# Editing a nanobody against the methyltransferase RsmG

At the center of this binding site, on a strand of the target, sits a glutamate: a negative charge with oily side chains close by. A binder that settles here has to satisfy that charge and cover the greasy surface around it. The target is ribosomal RNA small subunit methyltransferase G (RsmG) from Helicobacter, an enzyme that methylates 16S ribosomal RNA.

Target sequence: MNLSTLAPYIDKNLDLQTIKQNLNLYTTILLEWNQTHNLTGAQSAQDIQKNIIDSLYPLCFLRDFELCLDVGSGAGFPAIALAIAKPKQEFILSEPRAKRAAFLLFVKQKLKLHNIHIEKKSIQEIHTKADLITSRAVMPTSKLLHLCSKNLTHNGYYLLYKGELSATLPNNLKSQIFKRDERIYLYIKGEI

The binder is a nanobody, a single antibody domain that makes most of its contacts through three loops, CDR1, CDR2 and CDR3. Residues are numbered sequentially along each chain as shown.

Starting nanobody: QVQLQESGGGLVQPGGSLRLSCAASGSISSIDIMGWYRQPPGKQREWVATITRSGSTYYADSVKGRFAISRDNAKNTVYLQMNDLKPEDTAVYYCNALSSGRRSWGQGTQVTVSS

A model of the two together, with the target as the first chain:
Amino acid sequence: MNLSTLAPYIDKNLDLQTIKQNLNLYTTILLEWNQTHNLTGAQSAQDIQKNIIDSLYPLCFLRDFELCLDVGSGAGFPAIALAIAKPKQEFILSEPRAKRAAFLLFVKQKLKLHNIHIEKKSIQEIHTKADLITSRAVMPTSKLLHLCSKNLTHNGYYLLYKGELSATLPNNLKSQIFKRDERIYLYIKGEI
Amino acid sequence: QVQLQESGGGLVQPGGSLRLSCAASGSISSIDIMGWYRQPPGKQREWVATITRSGSTYYADSVKGRFAISRDNAKNTVYLQMNDLKPEDTAVYYCNALSSGRRSWGQGTQVTVSS
């Protein structure tokens, strides 16, 4: 996996080789589980590696954060990739579906990712306030913002991974749009 | 911002036990993540154990089975029970809390395991 473009934005206190090894192990585990559990549409190691790079690209523009709450974590994009690259930051993964939560726990244990905490709960059941909220869920942006407004700290940001630009951008919040290949990133500041 | 105060450190013989306490003070509504880190002499600070608001616990491999983290939510206090202590456990132990996206550290408490 080629991380050379992202290397300056990855935690400088952690060996880039260690990060690559963990990302490769995550890829292998996901391929194995996906053979029997349909965790992701990705069919190959190359597809998973593309999803990993897509997950990590926001490190080029993200502000500093201490706690990320990932909503609908699924197969672990973007949160597992981000947590591997940012081992000093904490990540809470909201995933109510048992099979997917079990996969995420297995990855955490196998890779020894102490900065990841899996909650087998929907976002409505989580009371955490985080300074970064991430999601690659398919729900409309306005619905996601409504569900998560209680979970964002003052001056916190949402980072939403989209396949296409939605016409329903929030009118009352400051937002930036970033693009890489076919991925769209909505970077939205919470209320002041 | 949460203020943290550790206590319970000291000198103990190998195989002994200590219980560390970390009290959070001030007005807080909740603490999302609390944990223990340690800094051995001449080394960088390393993670030891974590407890989440929901009660999930996690341990470094070097302490698993010997250390137990627990939390009393009513007192906003986290504990680290350290059993079967070894010279390698000698360090300054730091409590850490993450509340509302803000990380706080205690001042540390010295644990020395020596015969």

The central glutamate is the target's E90. In the starting design, the binder's R103 forms salt bridges with E90 and its acidic neighbor E66, while I33 and L98 cover the oily surface beside them, including the target's I92 and L67. On another side of the site, binder CDR2 residues meet the target's K108, H117, E119 and H127. At the edge, the binder's D61 pairs with the target's K112.

Every structure and every outcome below is computed, not measured, so whether any of these designs really binds is unknown. Each design edits the running best, which at first is the starting nanobody, and replaces it only when predicted to be better.

## S100Q with R103K

Both edits fall in CDR3. S100 makes only slight contact with the target's K129 and T153, and S100Q puts a longer polar side chain there. R103 holds the salt bridges to the target's E66 and E90, and R103K keeps the positive charge on a differently shaped side chain.

The pair is expected to be a weaker binder, and the running best stays. The model finds no reliable placement for this design, so there are no new contacts to read. Lysine may serve two acids less well than arginine, but the edits came together and the blame can't be divided.

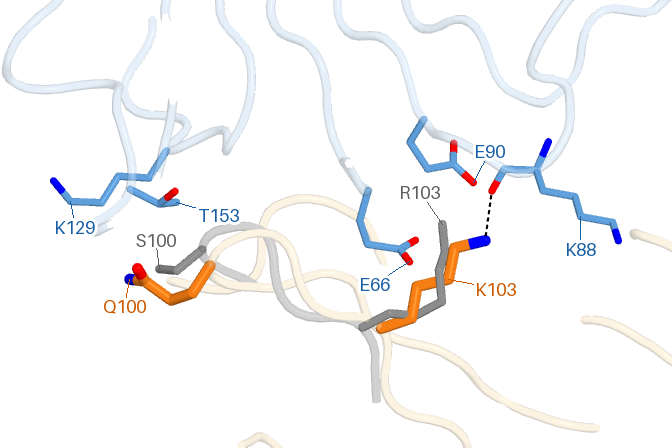
The edits S100Q and R103K near the target's E66, K88, E90, K129 and T153, with the old side chains in gray, the new ones in orange and the target's residues in blue. Only one of the repeated predictions is pictured each time, with dashes for its possible hydrogen bonds; the discussion ignores those that don't recur across predictions.

## L98Y with G101R

L98 lies against the target's L67 and the acids E66 and E90. L98Y swaps this compact oily side chain for a large aromatic one. Further along CDR3, G101 has no side chain and lightly brushes the target's E66, L67, K129, D131 and T153. G101R adds a long, charged one.

This design is predicted to impair binding severely, and it is not carried forward. Its pose is too uncertain to show what the new residues would touch. Both edits add considerable bulk where the binder sits close to the target, which may be more than the site can hold.

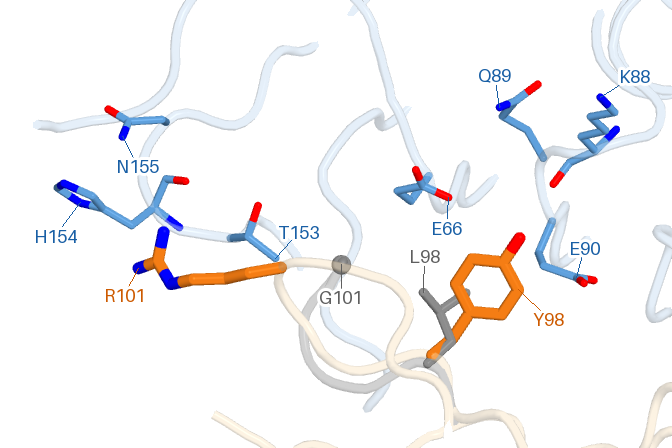
The edits L98Y and G101R, laid onto the earlier design's pose, near the target's E66, K88, Q89, E90, T153, H154 and N155.

## G101Y

Here G101 changes alone. The glycine still sits lightly against the target's E66, L67, K129, D131 and T153, and the edit gives it a bulky aromatic ring.

The result is expected to be a much weaker binder, so the running best is unchanged. Again the model can't settle on a binding pose. Because this is a single edit, the predicted loss belongs to it, and the likely reason is size: a tyrosine needs room that a glycine does not.

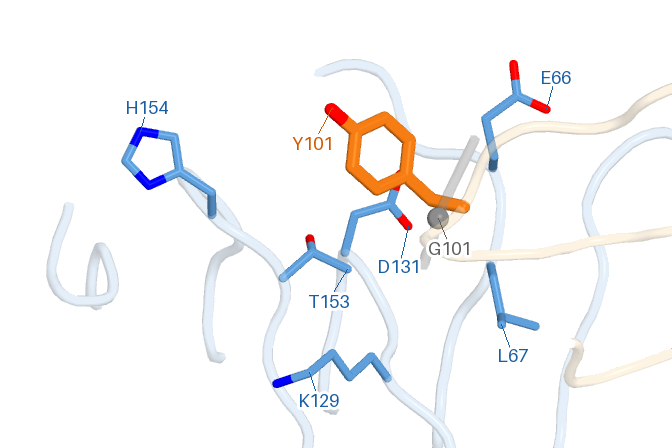
The edit G101Y beside the target's E66, L67, K129, D131, T153 and H154.

## Y58H with R103Y

Y58, in CDR2, lies over the target's K108 and H117. Y58H keeps an aromatic ring but makes it smaller. R103Y removes the positive charge that faces the target's E66 and E90 and puts a neutral ring in its place.

Binding is predicted to suffer badly, and the design is dropped. No dependable interface emerges from the model. Losing the charge opposite two acids is a plausible cause, though the change at Y58 may matter as much.

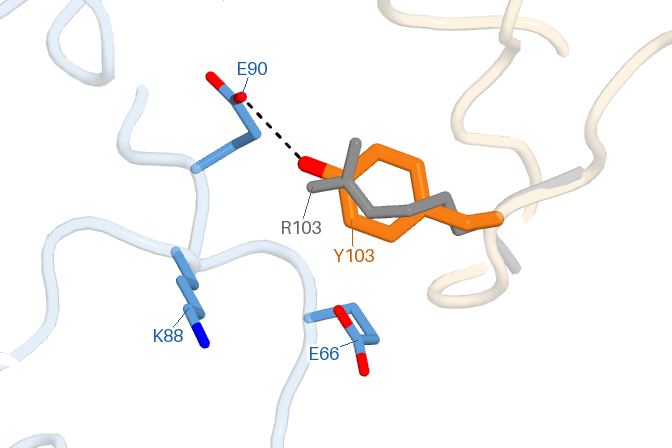
The edit R103Y facing the target's E66, K88 and E90.

## Y58L with R103Q

The same two positions change again. Y58L replaces the tyrosine over the target's K108 and H117 with an oily side chain that has neither ring nor hydroxyl. R103Q leaves a polar but uncharged group near the target's E66 and E90.

This too is expected to be a much weaker binder, and the running best holds. The predicted placement is unreliable. Glutamine can form hydrogen bonds but not a salt bridge, and leucine lacks tyrosine's polar group. Either loss could contribute.

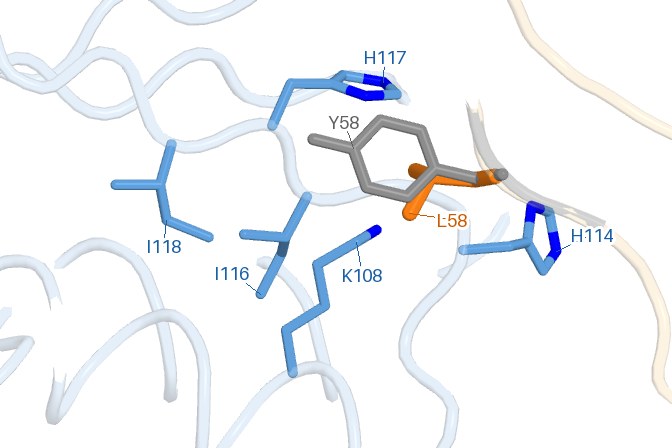
The edit Y58L, laid onto the earlier design's pose, near the target's K108, H114, I116, H117 and I118.

## R53F with R103G

R53, in CDR2, rests against the target's H127. R53F trades its charge for an aromatic ring. R103G removes the whole side chain that reaches the target's E66 and E90.

The model expects a far weaker binder, and the edits are not kept. It gives no trustworthy pose, so the fate of F53 can't be read. Glycine leaves the two target acids without their positive partner, a likely cost, but the design doesn't separate that from the change at R53.

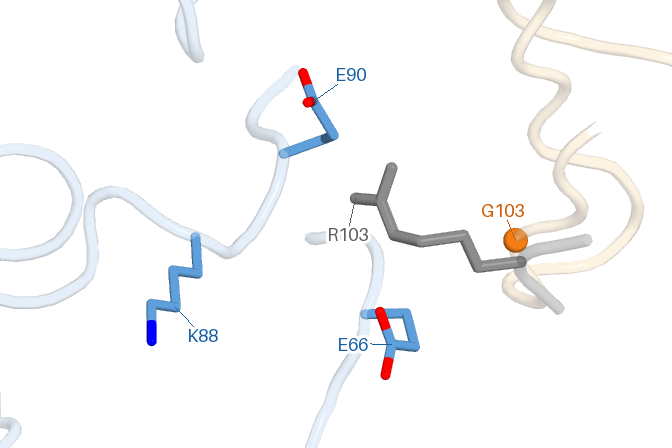
The edit R103G near the target's E66, K88 and E90.

## S54Q

S54, in CDR2, hydrogen-bonds with the target's E119. S54Q keeps the side chain polar and uncharged while making it longer.

This design is predicted to improve binding greatly, and it becomes the running best. Q54 keeps the hydrogen bond to E119 and adds others to T128 and the backbone of H127, while lying against E119, K121 and I126. Elsewhere, the binder's D32 now bonds to the backbone of K129, T52 bonds to E119, and T50 touches H117. The longer side chain probably helps by reaching more of the target without giving up its polar character.

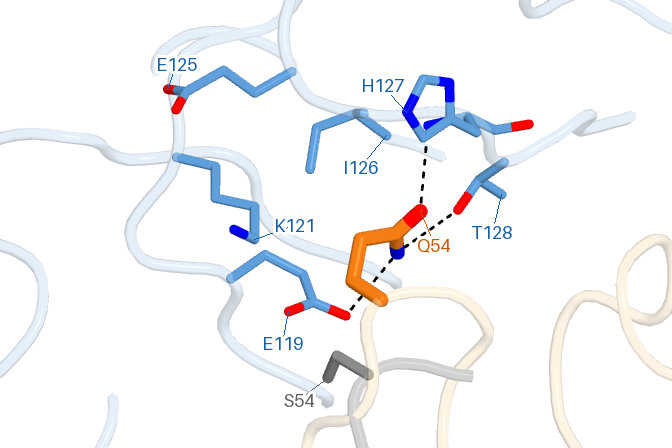
The edit S54Q among the target's E119, K121, E125, I126, H127 and T128.

## T52L

In the running best, T52 sits against the target's H117 and hydrogen-bonds with E119. T52L offers a larger, oily side chain that can't form such a bond.

The edit is expected to make a much weaker binder, and T52 stays. L52 does gain surface, touching the target's I92, H117 and E119. Y58 picks up a hydrogen bond to E119, but R53 loses its bond to the backbone of H127. The likely lesson is that extra oily contact doesn't repay the lost polar one.

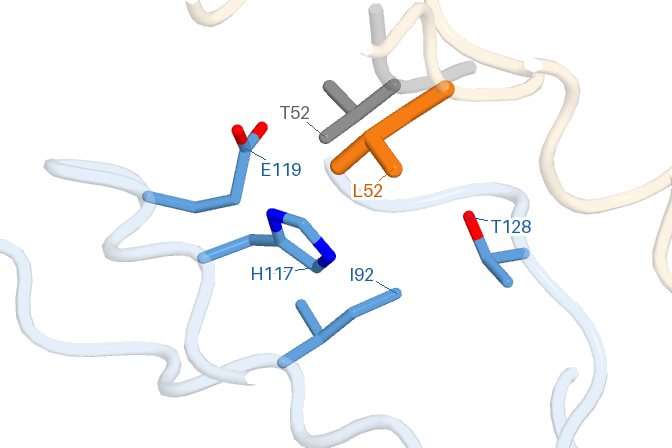
The edit T52L near the target's I92, H117, E119 and T128.

## S56T

S56, also in CDR2, hydrogen-bonds with the target's E119. S56T adds one methyl group and keeps the hydroxyl.

Binding is predicted to be essentially unchanged, so the running best remains as it was. T56 makes the same hydrogen bond to E119. That fits the chemistry, since the group that matters here is present in both residues.

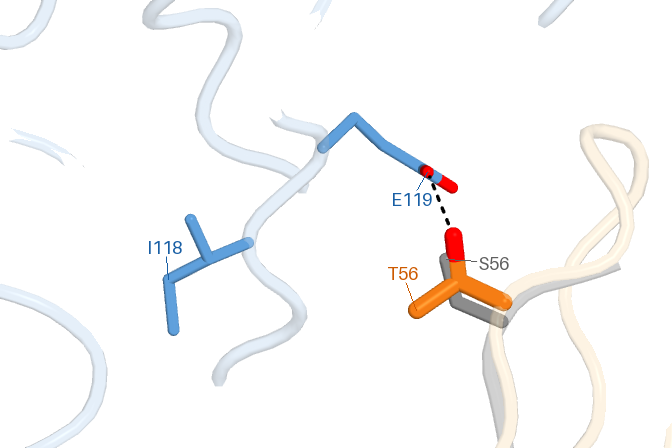
The edit S56T beside the target's I118 and E119.

## T50K

T50 lies at the start of CDR2, against the target's H117. T50K introduces a long, positively charged side chain.

The edit is predicted to impair binding, and it is not carried forward. K50 does form a salt bridge with the target's E90 and a hydrogen bond to the backbone of H114. Meanwhile D32 loses its bond to the backbone of K129, and T52 loses its bond to E119. The new charge pair apparently doesn't make up for the disturbance around it.

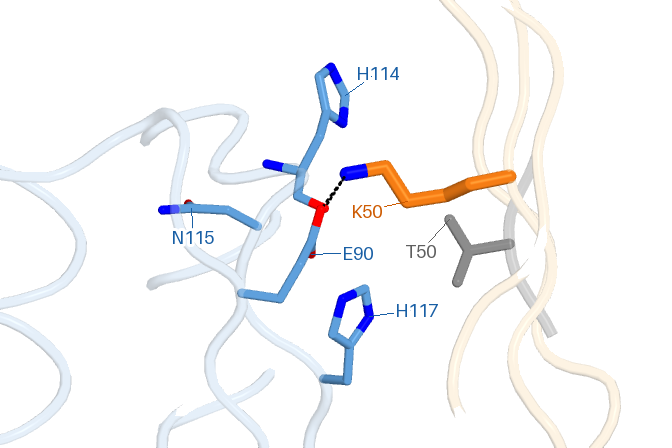
The edit T50K near the target's E90, H114, N115 and H117.

## D32E with R53P

D32, in CDR1, touches the target's L67, T128 and K129 and hydrogen-bonds to the backbone of K129. D32E keeps the charge on a longer side chain. R53 lies against the target's H127 and bonds to its backbone. R53P puts a rigid, uncharged residue there.

The pair is expected to be a much weaker binder, and neither edit is kept. E32 retains all the contacts of D32, whereas P53 only grazes T128. Nearby, Q54 loses its hydrogen bonds to E119 and to the backbone of H127. The contacts point toward R53P as the more harmful edit, since proline's side chain can't hydrogen-bond, but the design doesn't isolate it.

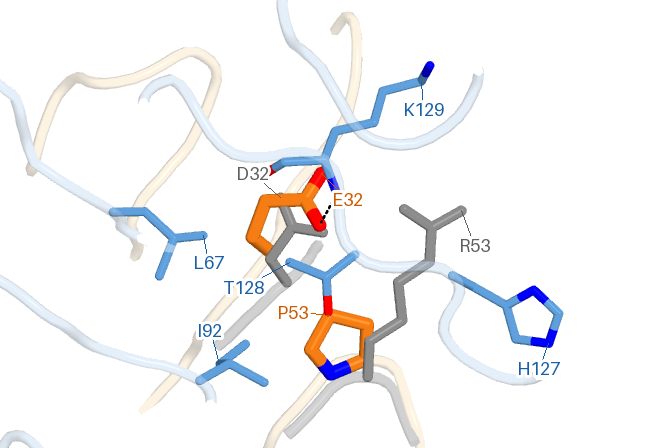
The edits D32E and R53P near the target's L67, I92, H127, T128 and K129.

## L98V with G101A

L98 still covers the target's L67 between the acids E66 and E90, and L98V trims it to a smaller oily side chain. G101 still brushes E66, D131 and T153, and G101A adds a single methyl group.

Together these edits are predicted to improve binding, and both enter the running best. V98 now touches only L67, A101 rests against D131, and I33 gains contact with H117. Q54 gives up its hydrogen bonds to E119, T128 and the backbone of H127. The contacts therefore don't clearly explain the gain, though small oily residues evidently suit this stretch of CDR3 in the model.

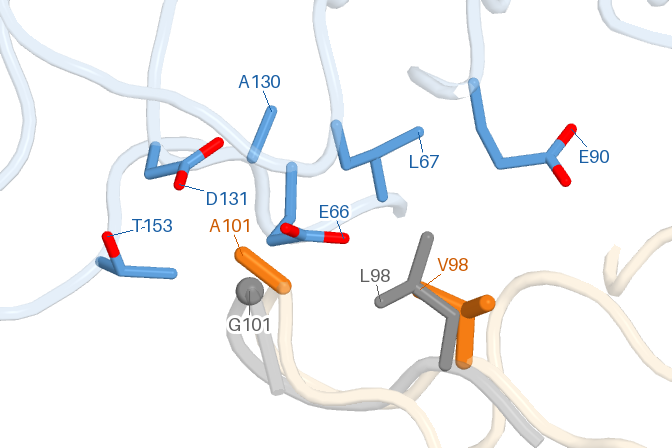
The edits L98V and G101A near the target's E66, L67, E90, A130, D131 and T153.

## S56G with A101L

S56 hydrogen-bonds with the target's E119, and S56G removes the side chain that does so. A101 rests against the target's D131, and A101L enlarges it to a bulky oily group.

This design is expected to bind far more weakly, and the running best stays. The model offers no pose worth interpreting. A lost hydroxyl and an overfilled position are both plausible causes, and they can't be told apart here.

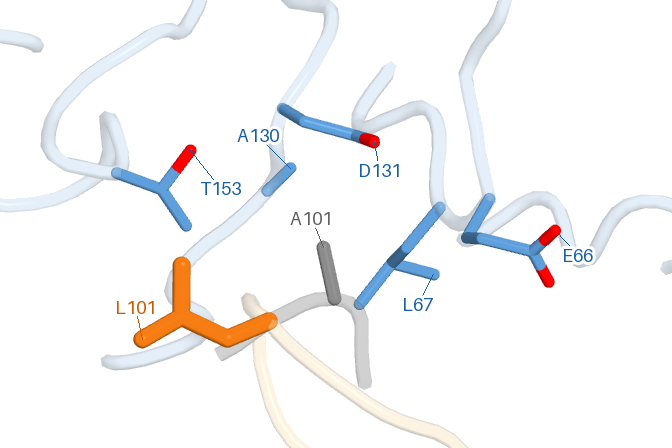
The edit A101L, laid onto the earlier design's pose, near the target's E66, L67, A130, D131 and T153.

## T57I with R102K

Neither T57, in CDR2, nor R102, in CDR3, has a lasting contact with the target. T57I turns a polar side chain oily, and R102K exchanges one positive charge for another.

The pair is predicted to improve binding, and both edits join the running best. I57 and K102 still make no steady contact with the target, so the interface doesn't explain the gain. Nor can it be assigned to one edit.

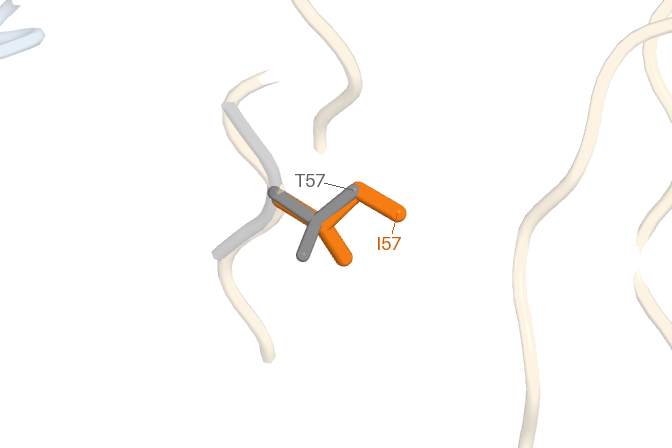
The edit T57I, with no target residue close enough to be drawn.

## I33N

I33, in CDR1, lies against the target's E90, I92 and H117. I33N replaces its oily side chain with a polar one.

A much weaker binder is expected, and the isoleucine stays. The predicted pose falls apart, leaving no contacts to compare. As the only edit, I33N carries the loss, probably because asparagine is a poor match for an oily neighbor such as I92.

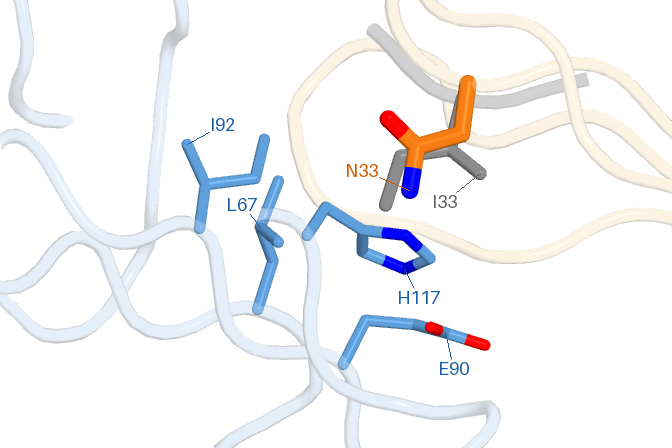
The edit I33N, laid onto the earlier design's pose, near the target's L67, E90, I92 and H117.

## T52K with Y58S

T52 touches the target's H117 and hydrogen-bonds with E119, and T52K gives it a long, charged side chain. Y58 covers K108 and H117 and hydrogen-bonds to the backbone of I118. Y58S keeps a hydroxyl but loses the ring.

Binding is predicted to be heavily impaired, and the running best is untouched. The modelled interface is not dependable. Serine is too small to cover what tyrosine covers, which may account for part of the loss, but T52K can't be excluded.

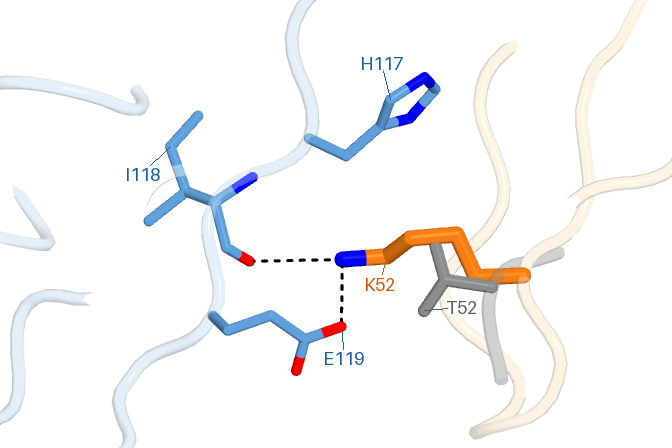
The edit T52K near the target's H117, I118 and E119.

## T50E with R103G

T50 now has only a marginal contact with the target's H117, and T50E places a negative charge there. R103 forms its salt bridge with E90, and R103G deletes that side chain.

The design is expected to bind about as well as the running best, which is therefore kept. The binder shifts on the target. E50 hydrogen-bonds with H117, D32 bonds with T128, and Y37 bonds with K108 and the backbone of H114. G103 has no steady contact, and I33 and W47 lose their hold on E90 and H114. New polar contacts may offset the lost salt bridge.

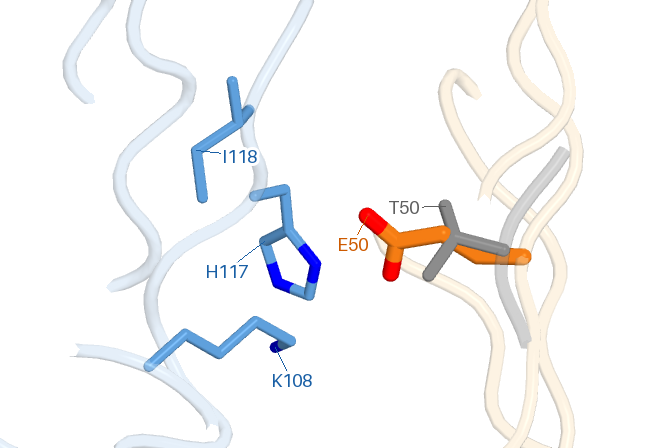
The edit T50E, with the old binder laid onto the new pose, near the target's K108, H117 and I118.

## Y58R

Y58 covers the target's K108 and H117 and hydrogen-bonds to the backbone of I118. Y58R replaces the ring with a long, positively charged side chain.

This edit is predicted to impair binding severely, and Y58 remains. No stable pose is found. Arginine brings a positive charge toward the target's K108, which already carries one, and repulsion is a reasonable suspect.

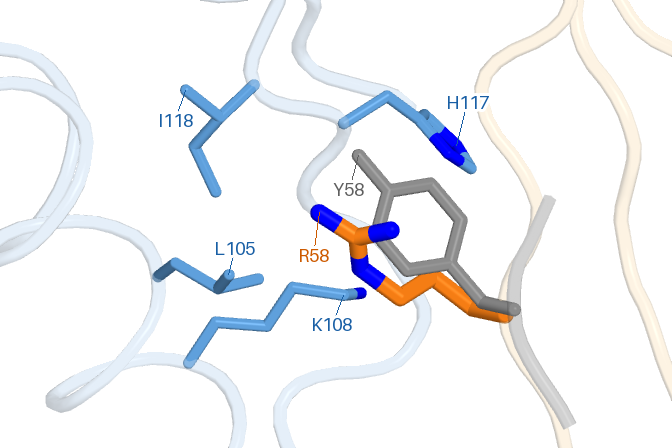
The edit Y58R near the target's L105, K108, H117 and I118.

## The overall best

The best design is the one that combines S54Q, L98V, G101A, T57I and R102K. It is predicted to be a much stronger binder than the starting nanobody.

Final nanobody: QVQLQESGGGLVQPGGSLRLSCAASGSISSIDIMGWYRQPPGKQREWVATITRQGSIYYADSVKGRFAISRDNAKNTVYLQMNDLKPEDTAVYYCNAVSSAKRSWGQGTQVTVSS

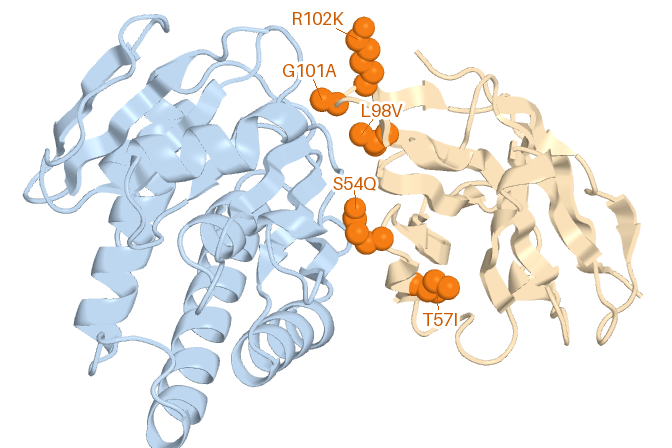
The whole final complex, with the target in pale blue, the binder in pale orange and the side chains that differ from the start as orange spheres.

## What this target wants from a binder

The predictions favor an oily residue at binder position 33, over the target's I92 and beside E90, and a small oily one at 98, against L67. Valine at 98 arrived with G101A, so its own share is unknown. Position 101 should stay small. Alanine appears in the best design, while tyrosine alone is predicted to be very harmful, and arginine and leucine fare badly in company with other edits.

Position 58 favors tyrosine, whose ring covers K108 and H117 while its hydroxyl adds polarity. Histidine, leucine, serine and arginine each lack part of that combination, and every design carrying one is predicted to be much weaker, though only arginine was tried alone.

Around the target's E119, the predictions favor uncharged polar side chains: threonine at 52, glutamine at 54, and serine or threonine at 56. Arginine at 53 suits H127, with the caution that its replacements never came alone. At 50, lysine is unfavorable, while glutamate is tolerated together with R103G.

A positive charge at 103 suits E90, and arginine is the safest choice. Most designs that replace it are predicted to be weaker, but all carry a second edit, and one holds level after the binder shifts. The gain from T57I and R102K is a reminder that residues away from the interface can matter in the predictions for reasons the contacts don't show.

Above all, the predictions warn against bulk at 101, polarity at 33, and giving up the hydrogen bond at 52 for more oily surface.